# Fitting a nanobody to a cyanobacterial mobile element protein

The target is a mobile element protein from Cyanophyceae, possibly a single domain of it. Its site is largely helical and mixes acidic side chains with hydrophobic ones. The binder is a 126-residue nanobody that reaches this surface mainly through its CDR3 loop. Every structure and binding effect here comes from computation, not measurement.

Target sequence: MLKKNWKTEELIENWTLIPSELELVNQKREANKIGFVVFLKYFQLMAHFPDYPSEIPEQVIAYISNQLNISPKTYFDYNWQGRSAKAYRVEIRILFNFKIATLEDCSTISDWLIAEIIQGRAKI

Starting nanobody: EVQLVESGGGLVQAGDSLRLSCTASGRTSNIRSTAWFRQAPGKEREFVSVIRPSSGSTDYADSVRGRFSISADSAKNTVYLQMNSLKPEDTAVYYCAVRAGFRRSRSVSEARYVHWGQGTQVTVSS

The two are predicted to dock like this:
């Protein structure tokens, strides 16, 4: 469960898009962009997806909305049970299962093996 | 959801030892690191020590390196902080916290720790 209040440094640390993330977001329909960012950044932070839209504080939605210059209304209208939401959760789960953590940050041997697959050292 | 309960705090004299415990319950399989932080009166909360349960790797703040030792008992879902040669400067509320998600840098950022215990008071008299 996310906390309700976020300091500026916490918003920057956890809810700011880097260039590679922004590229992924830019590929999505405008109506879906804030929802996708919520799934992406929440999963990065929690290693699972949020259960319902209201779990995300309005402060966080406003921060994402301002970053993208998109109305926060698109988030509140987003269908979390729709085809795109299901597909995005699959996409994000695959991304982080194959994303390379540094060797010092790997938490299990399976994280290391996934990095080997993504780097092309073993068949996917 | 992960719940954390700290224990083992108390009042001791300089030079004494204490062992703090942090017991986790709930979705503990998602824990990627467990850290101790402390906050002395009137000061900002500061990093003390971290352990990564999968690798067993540990790290310490310079102020406690060589005196404090962090360890884990995965069967009990418990992380310990052994504090030796305690000094009055170690007086603080000690918090355990867990990171479930992925790191964005090597540094131990408090902002990445999503579950926190209630804290346990350690007071070291001279």
């Amino acid at each position: 469960m996310l906390k309700k209040n976020w300091k500026t440094e916490e918003l920057i640390e956890n809810w700011t898009l880097i260039p590679s993330e922004l590229e992924l977001v830019n590929q999505k329909r405008e109506a879906n962009k804030i929802g996708f960012v919520v799934f992406l950044k929440y999963f990065q932070l929690m290693a699972h997806f949020p259960d319902y839209p209201s779990e995300i504080p309005e402060q966080v939605i406003a921060y994402i909305s301002n970053q993208l210059n998109i109305s926060p209304k698109t988030y509140f209208d987003y269908n979390w049970q729709g085809r795109s939401a299901k597909a995005y959760r699959v996409e994000i789960r695959i991304l982080f299962n194959f994303k390379i953590a540094t060797l010092e940050d790997c938490s299990t041997i399976s994280d290391w093996l996934i990095a080997e697959i993504i780097q092309g050292r073993a068949k996917i | 959801e992960v719940q954390l309960v700290e224990s083992g705090g108390g009042l001791v004299q300089a030079g004494d030892s204490l062992r703090l415990s942090c017991t986790a319950s709930g979705r503990t399989s998602n824990i990627r690191s467990t850290a101790w932080f402390r906050q002395a009166p009137g000061k900002e909360r500061e990093f003390v020590s971290v352990i990564r349960p999968s690798s067993g790797s540990t790290d310490y703040a310079d102020s406690v390196r060589g005196r404090f030792s962090i360890s884990a008992d995965s069967a009990k879902n418990t992380v310990y902080l052994q504090m030796n040669s305690l000094k009055p400067e170690d007086t603080a509320v000690y918090y355990c916290a867990v990171r479930a998600g992925f790191r964005r840098s090597r540094s131990v950022s408090e902002a990445r720790y999503v579950h926190w215990g209630q804290g346990t008071q350690v007071t070291v008299s001279s």

Residues are numbered sequentially along each chain, without an antibody numbering scheme. Each step is compared with the baseline, the best design up to that point.

## The start of CDR3 and the CDR2 loop

Does R99N hurt or help predicted binding? It hurts. The binder's Arg99, early in CDR3, has no steady target contact, yet with the shorter, neutral asparagine the complex cannot be modelled reliably. The contacts do not explain this, and arginine stays.

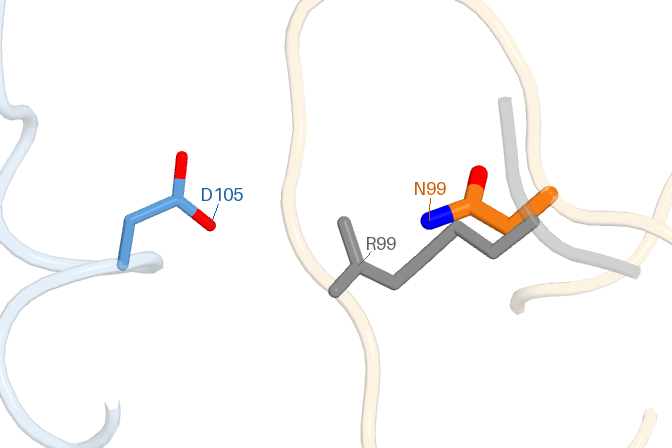
R99N near target Asp105, with the old side chain in gray, the new one in orange and target residues in blue. The close-ups each come from a single predicted structure, whose polar contacts are dashed; only those that persist from model to model count as bonds in the text.

Would you keep the S55G variant or drop it? Either way, predicted binding hardly shifts. Neither serine nor glycine at this CDR2 position holds a lasting contact with the target. The baseline is unchanged.

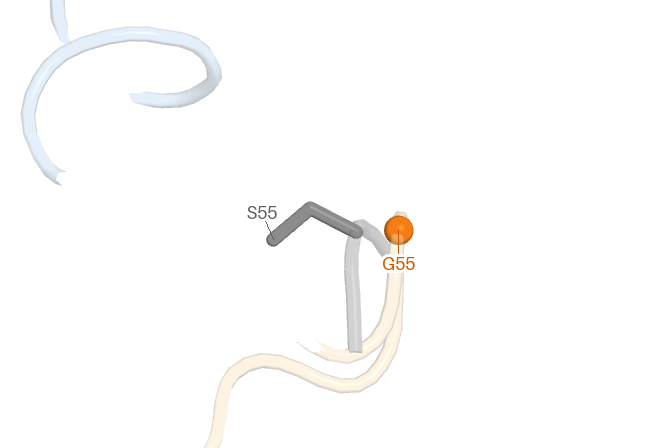
S55G, with no target residue close enough to be drawn.

## The middle of CDR3

Is binding predicted to be better after S55G/F102L? Better, yes. The binder's Phe102 lies against target Phe43, Gln44 and Phe96 and forms a backbone hydrogen bond with Gln44. Leucine keeps that bond and the packing on Gln44 and Phe96, while trading Phe43 for Lys99 and Ile100. Elsewhere, binder Ser109 gains a hydrogen bond to target Glu13, while binder Arg104 and Ala111 lose some contacts.

Since S55G alone changes little, leucine is the likelier cause, perhaps because it settles into this hydrophobic patch more easily than a rigid ring. Both replacements enter the baseline.

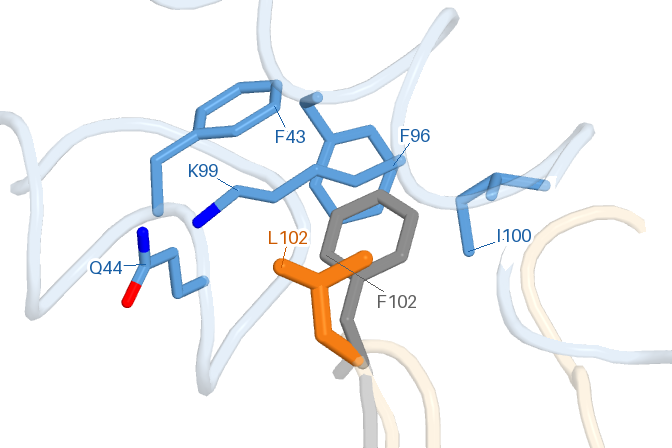
F102L beside target Phe43, Gln44, Phe96, Lys99 and Ile100.

True or false: L102I changes predicted binding very little. False; it deteriorates sharply, and no dependable binding arrangement emerges. Isoleucine is as hydrophobic as leucine but branches right next to the backbone, which phenylalanine and leucine do not. That may disturb the backbone bond to target Gln44 or the fit against Phe96 and Ile100. Leucine stays.

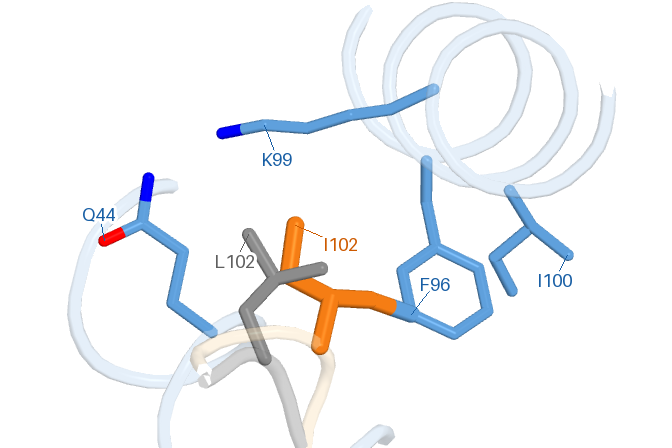
L102I beside target Gln44, Phe96, Lys99 and Ile100.

Say we put R106P into the binder: is that a predicted gain, a loss or no real change? A large loss. The binder's Arg106 hydrogen-bonds to the backbone of target Thr108 and rests against Thr108, Ile109 and Trp112. The proline variant has no trustworthy placement. Proline cannot donate that bond and also constrains the loop, and either could be responsible. It is set aside.

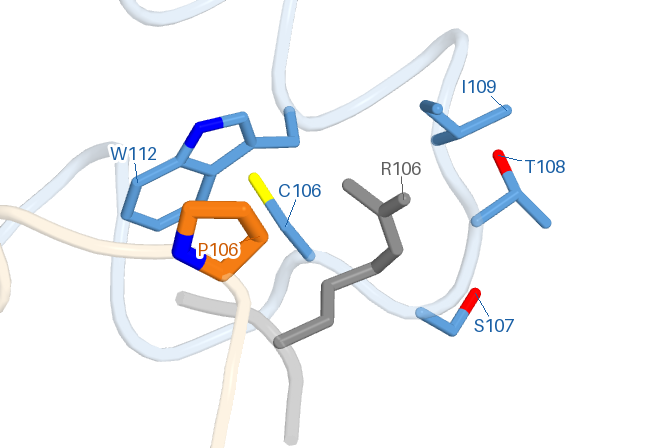
R106P laid onto the earlier design's pose, near target Thr108, Ile109 and Trp112.

## CDR1 and the flanks of CDR3

Could you say whether R27K is a favourable change? No, it is predicted to be strongly unfavourable. The binder's Arg27, in CDR1, only grazes target His48, and lysine preserves its charge, yet the modelled complex becomes uncertain. So light a contact does not account for the result. Arginine is retained.

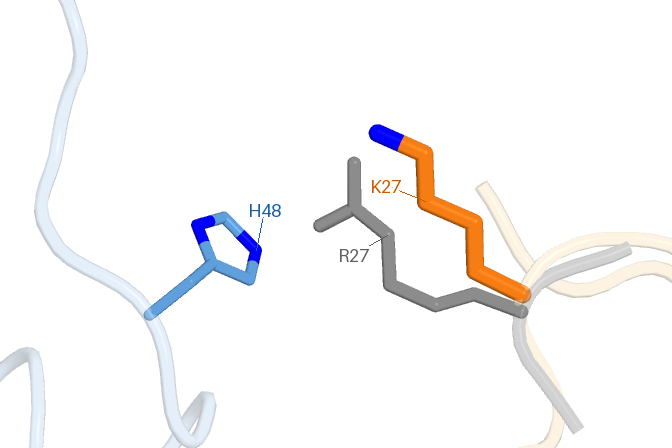
R27K laid onto the earlier design's pose, near target His48.

Does A100G/R112L help or hurt? It hurts predicted binding badly. In CDR3, the binder's Ala100 brushes target Leu45, Met46, Ala47 and Phe96. Its Arg112 lies against target Glu13 and Leu45 and hydrogen-bonds to Asn14 and the Gln44 backbone.

The variant finds no convincing position. Glycine may loosen the loop, and leucine cannot make arginine's side-chain hydrogen bonds, but the two effects cannot be separated. Neither replacement is kept.

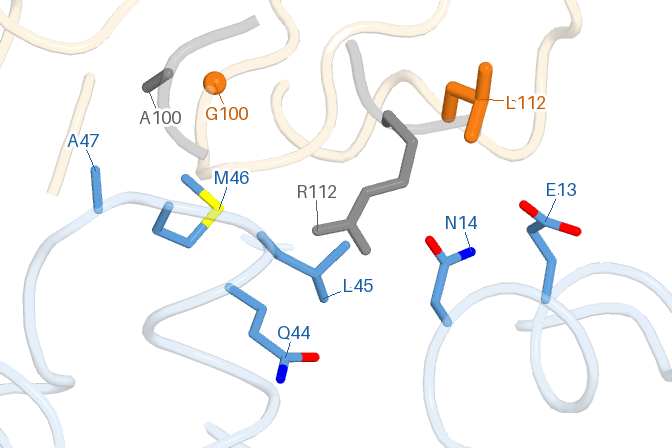
A100G/R112L among target Glu13, Asn14, Gln44, Leu45, Met46 and Ala47.

Should we keep R32S or drop it? Drop it; predicted binding suffers greatly. The binder's Arg32, in CDR1, leans on target Ile100, while the serine variant cannot be placed with confidence. Arginine's long stem can act as a hydrophobic surface, and serine is probably too short to substitute.

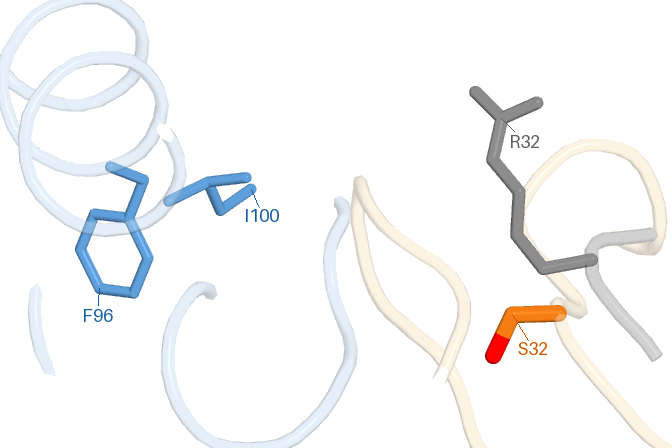
R32S near target Phe96 and Ile100.

Is predicted binding better after A100V, or not? Better, yes. Where alanine makes only glancing contact, valine sits firmly against target Met46 and Ala47. Its two extra methyl groups plausibly fill spare room there, enough to outweigh the loss of a backbone hydrogen bond between binder Gly101 and target Leu45. Valine joins the baseline.

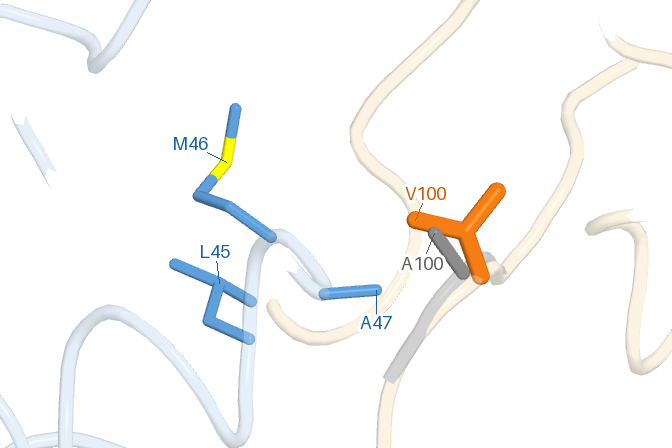
A100V beside target Leu45, Met46 and Ala47.

## Around the target's acidic residues

True or false: R99V leaves predicted binding about where it is. False; it falls steeply. In the current baseline, binder Arg99 forms a salt bridge with target Glu104. Valine has neither the charge nor the reach for this, which may be why no reliable complex appears. Arginine remains.

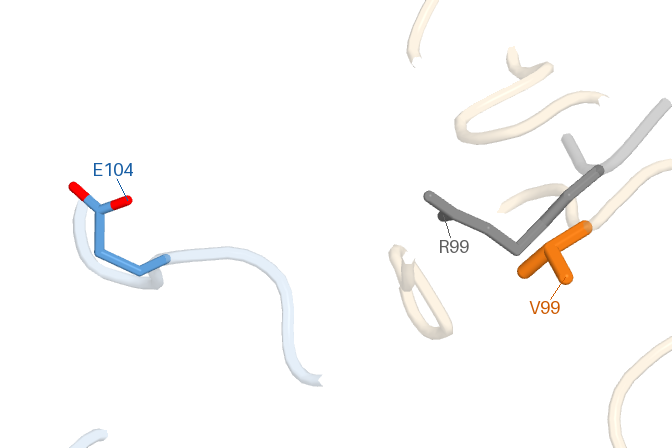
R99V near target Glu104.

Suppose we introduce L102Y/R104N: gain, loss or no real change? A large predicted loss. The binder's Leu102 occupies the patch by target Phe96 and Ile100. Its Arg104 forms a salt bridge with target Glu21, hydrogen-bonds to Gln44 and the Thr16 backbone, and touches Glu13, despite the like charge of Lys41 nearby.

The variant's placement is doubtful. Tyrosine brings a bulky, polar-tipped ring, and asparagine cannot form the salt bridge, so either or both may be at fault. The baseline stands.

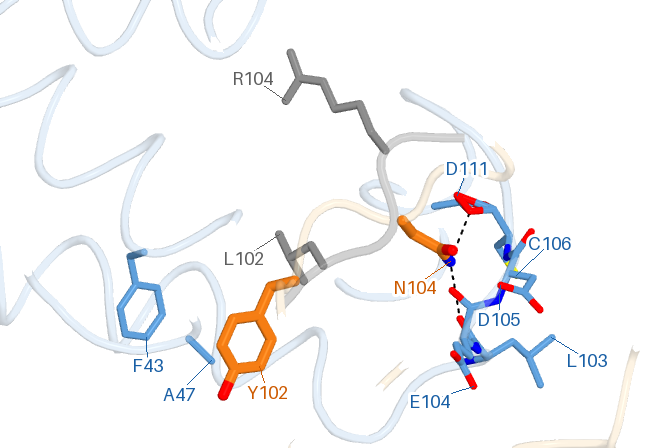
L102Y/R104N, with target residues including Phe43, Ala47, Glu104 and Asp105.

Is R99K a favourable change for binding? No, the prediction is very unfavourable, with no well-defined complex. Lysine could in principle pair with target Glu104, so charge alone seems insufficient. With asparagine and valine also faring worse, the position may need arginine's reach and flat, hydrogen-bonding tip, perhaps partly to support the loop. Arginine is kept.

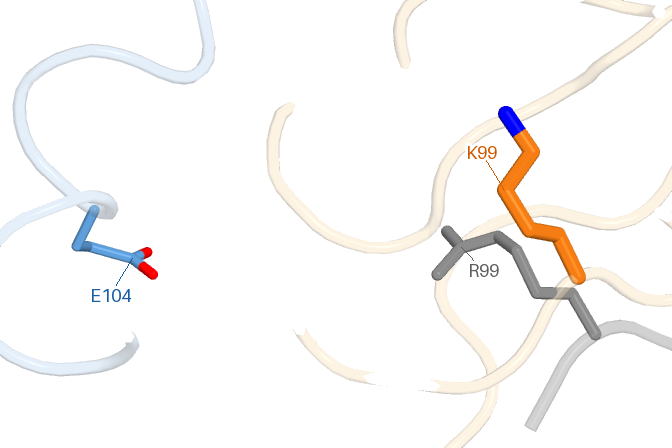
R99K near target Glu104.

Will S109R hurt or help? It is predicted to hurt severely. The binder's Ser109, in CDR3, hydrogen-bonds to target Glu13. Arginine might seem a natural partner for glutamate, but the variant has no credible fit. There may be too little room for so long a side chain, and serine stays.

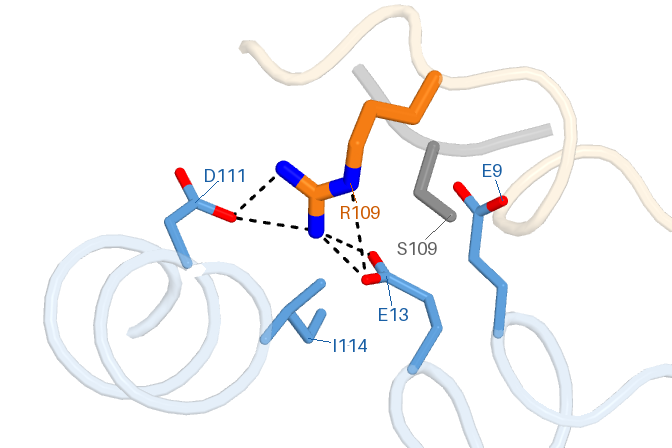
S109R, with target Glu9, Glu13, Asp111 and Ile114.

Would you keep R103Y or drop it? Drop it; computed binding is far weaker. The binder's Arg103 lies against target Trp112, where a positive charge can interact well with the aromatic ring. Tyrosine lacks that charge and is less flexible, which may explain why its complex is left unresolved.

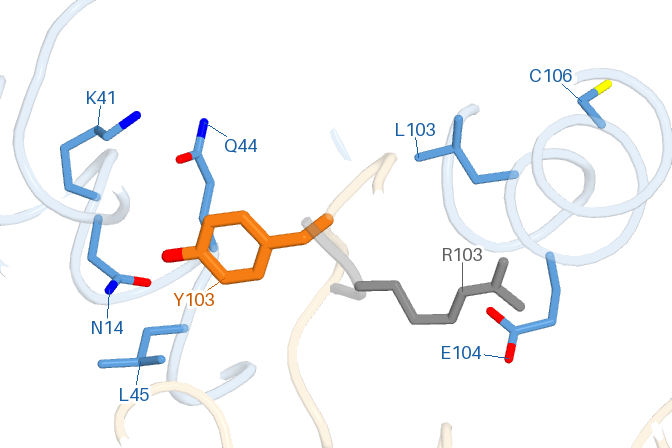
R103Y, with target residues including Gln44, Leu103, Glu104 and Cys106.

Is binding expected to be better after R52N/R103Y? No, it is much worse, again without a secure placement. The binder's Arg52, in CDR2, rests against target Glu104 and makes both a salt bridge and a hydrogen bond to its backbone. Asparagine gives up the charge, while tyrosine again replaces the arginine at target Trp112. Because R103Y is so costly alone, we cannot judge R52N separately. Both are discarded.

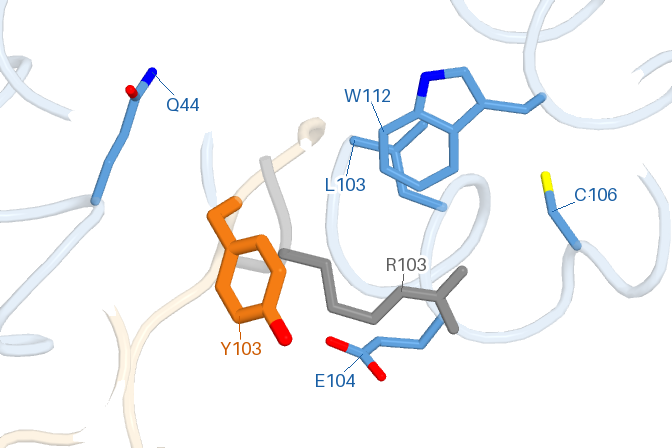
R103Y laid onto the earlier design's pose, near target Gln44, Glu104 and Trp112.

True or false: A111S makes very little difference to predicted binding. False; it improves. The binder's Ala111, in CDR3, sits against target Glu10. Serine preserves that contact and adds hydrogen bonds to target Glu13 and Asn14, apparently satisfying polar neighbours with little added bulk. It is carried forward.

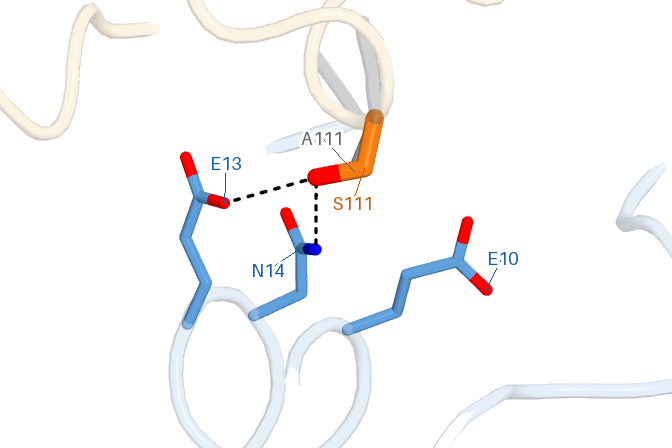
A111S beside target Glu10, Glu13 and Asn14.

## The whole interface

The best design carries S55G/A100V/F102L/A111S. It is predicted to bind far better than the starting nanobody, though its modelled interface is only moderately certain.

Final nanobody: EVQLVESGGGLVQAGDSLRLSCTASGRTSNIRSTAWFRQAPGKEREFVSVIRPSGGSTDYADSVRGRFSISADSAKNTVYLQMNSLKPEDTAVYYCAVRVGLRRSRSVSESRYVHWGQGTQVTVSS

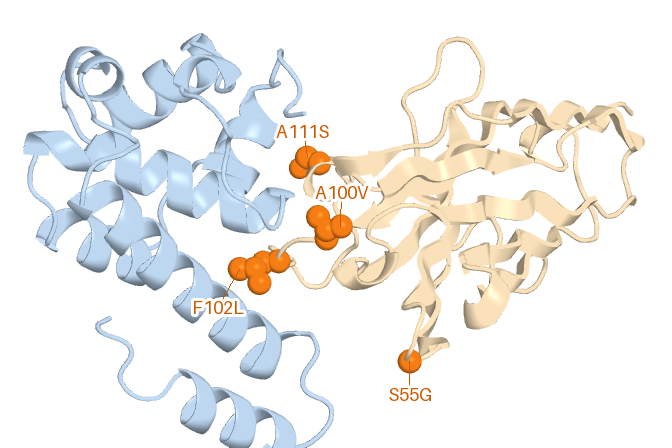
The final complex, with the target in pale blue, the binder in pale orange and side chains that differ from the start as orange spheres.

What does this target want from a binder? At the hydrophobic centre, the predictions favor closely fitted aliphatic side chains: binder Val100 against target Met46 and Ala47, and binder Leu102 against target Phe96 and Ile100, with its backbone bonded to Gln44. Binder Val114 and the stem of Arg32 extend this packing.

Along target Glu13 and Asn14, they favor small hydroxyl side chains at binder positions 109 and 111. Binder Arg112 also bonds to Asn14 and to the Gln44 backbone. In the final model, binder Arg52, Arg99 and Arg104 pair with target Asp105, Glu104 and Glu21 respectively, although only Arg99 is tested alone.

The predictions argue against isoleucine at binder position 102, proline at 106, arginine at 109, tyrosine at 103 and serine at 32. They also warn against treating lysine as a stand-in for arginine at binder positions 27 and 99, even where the contact looks slight.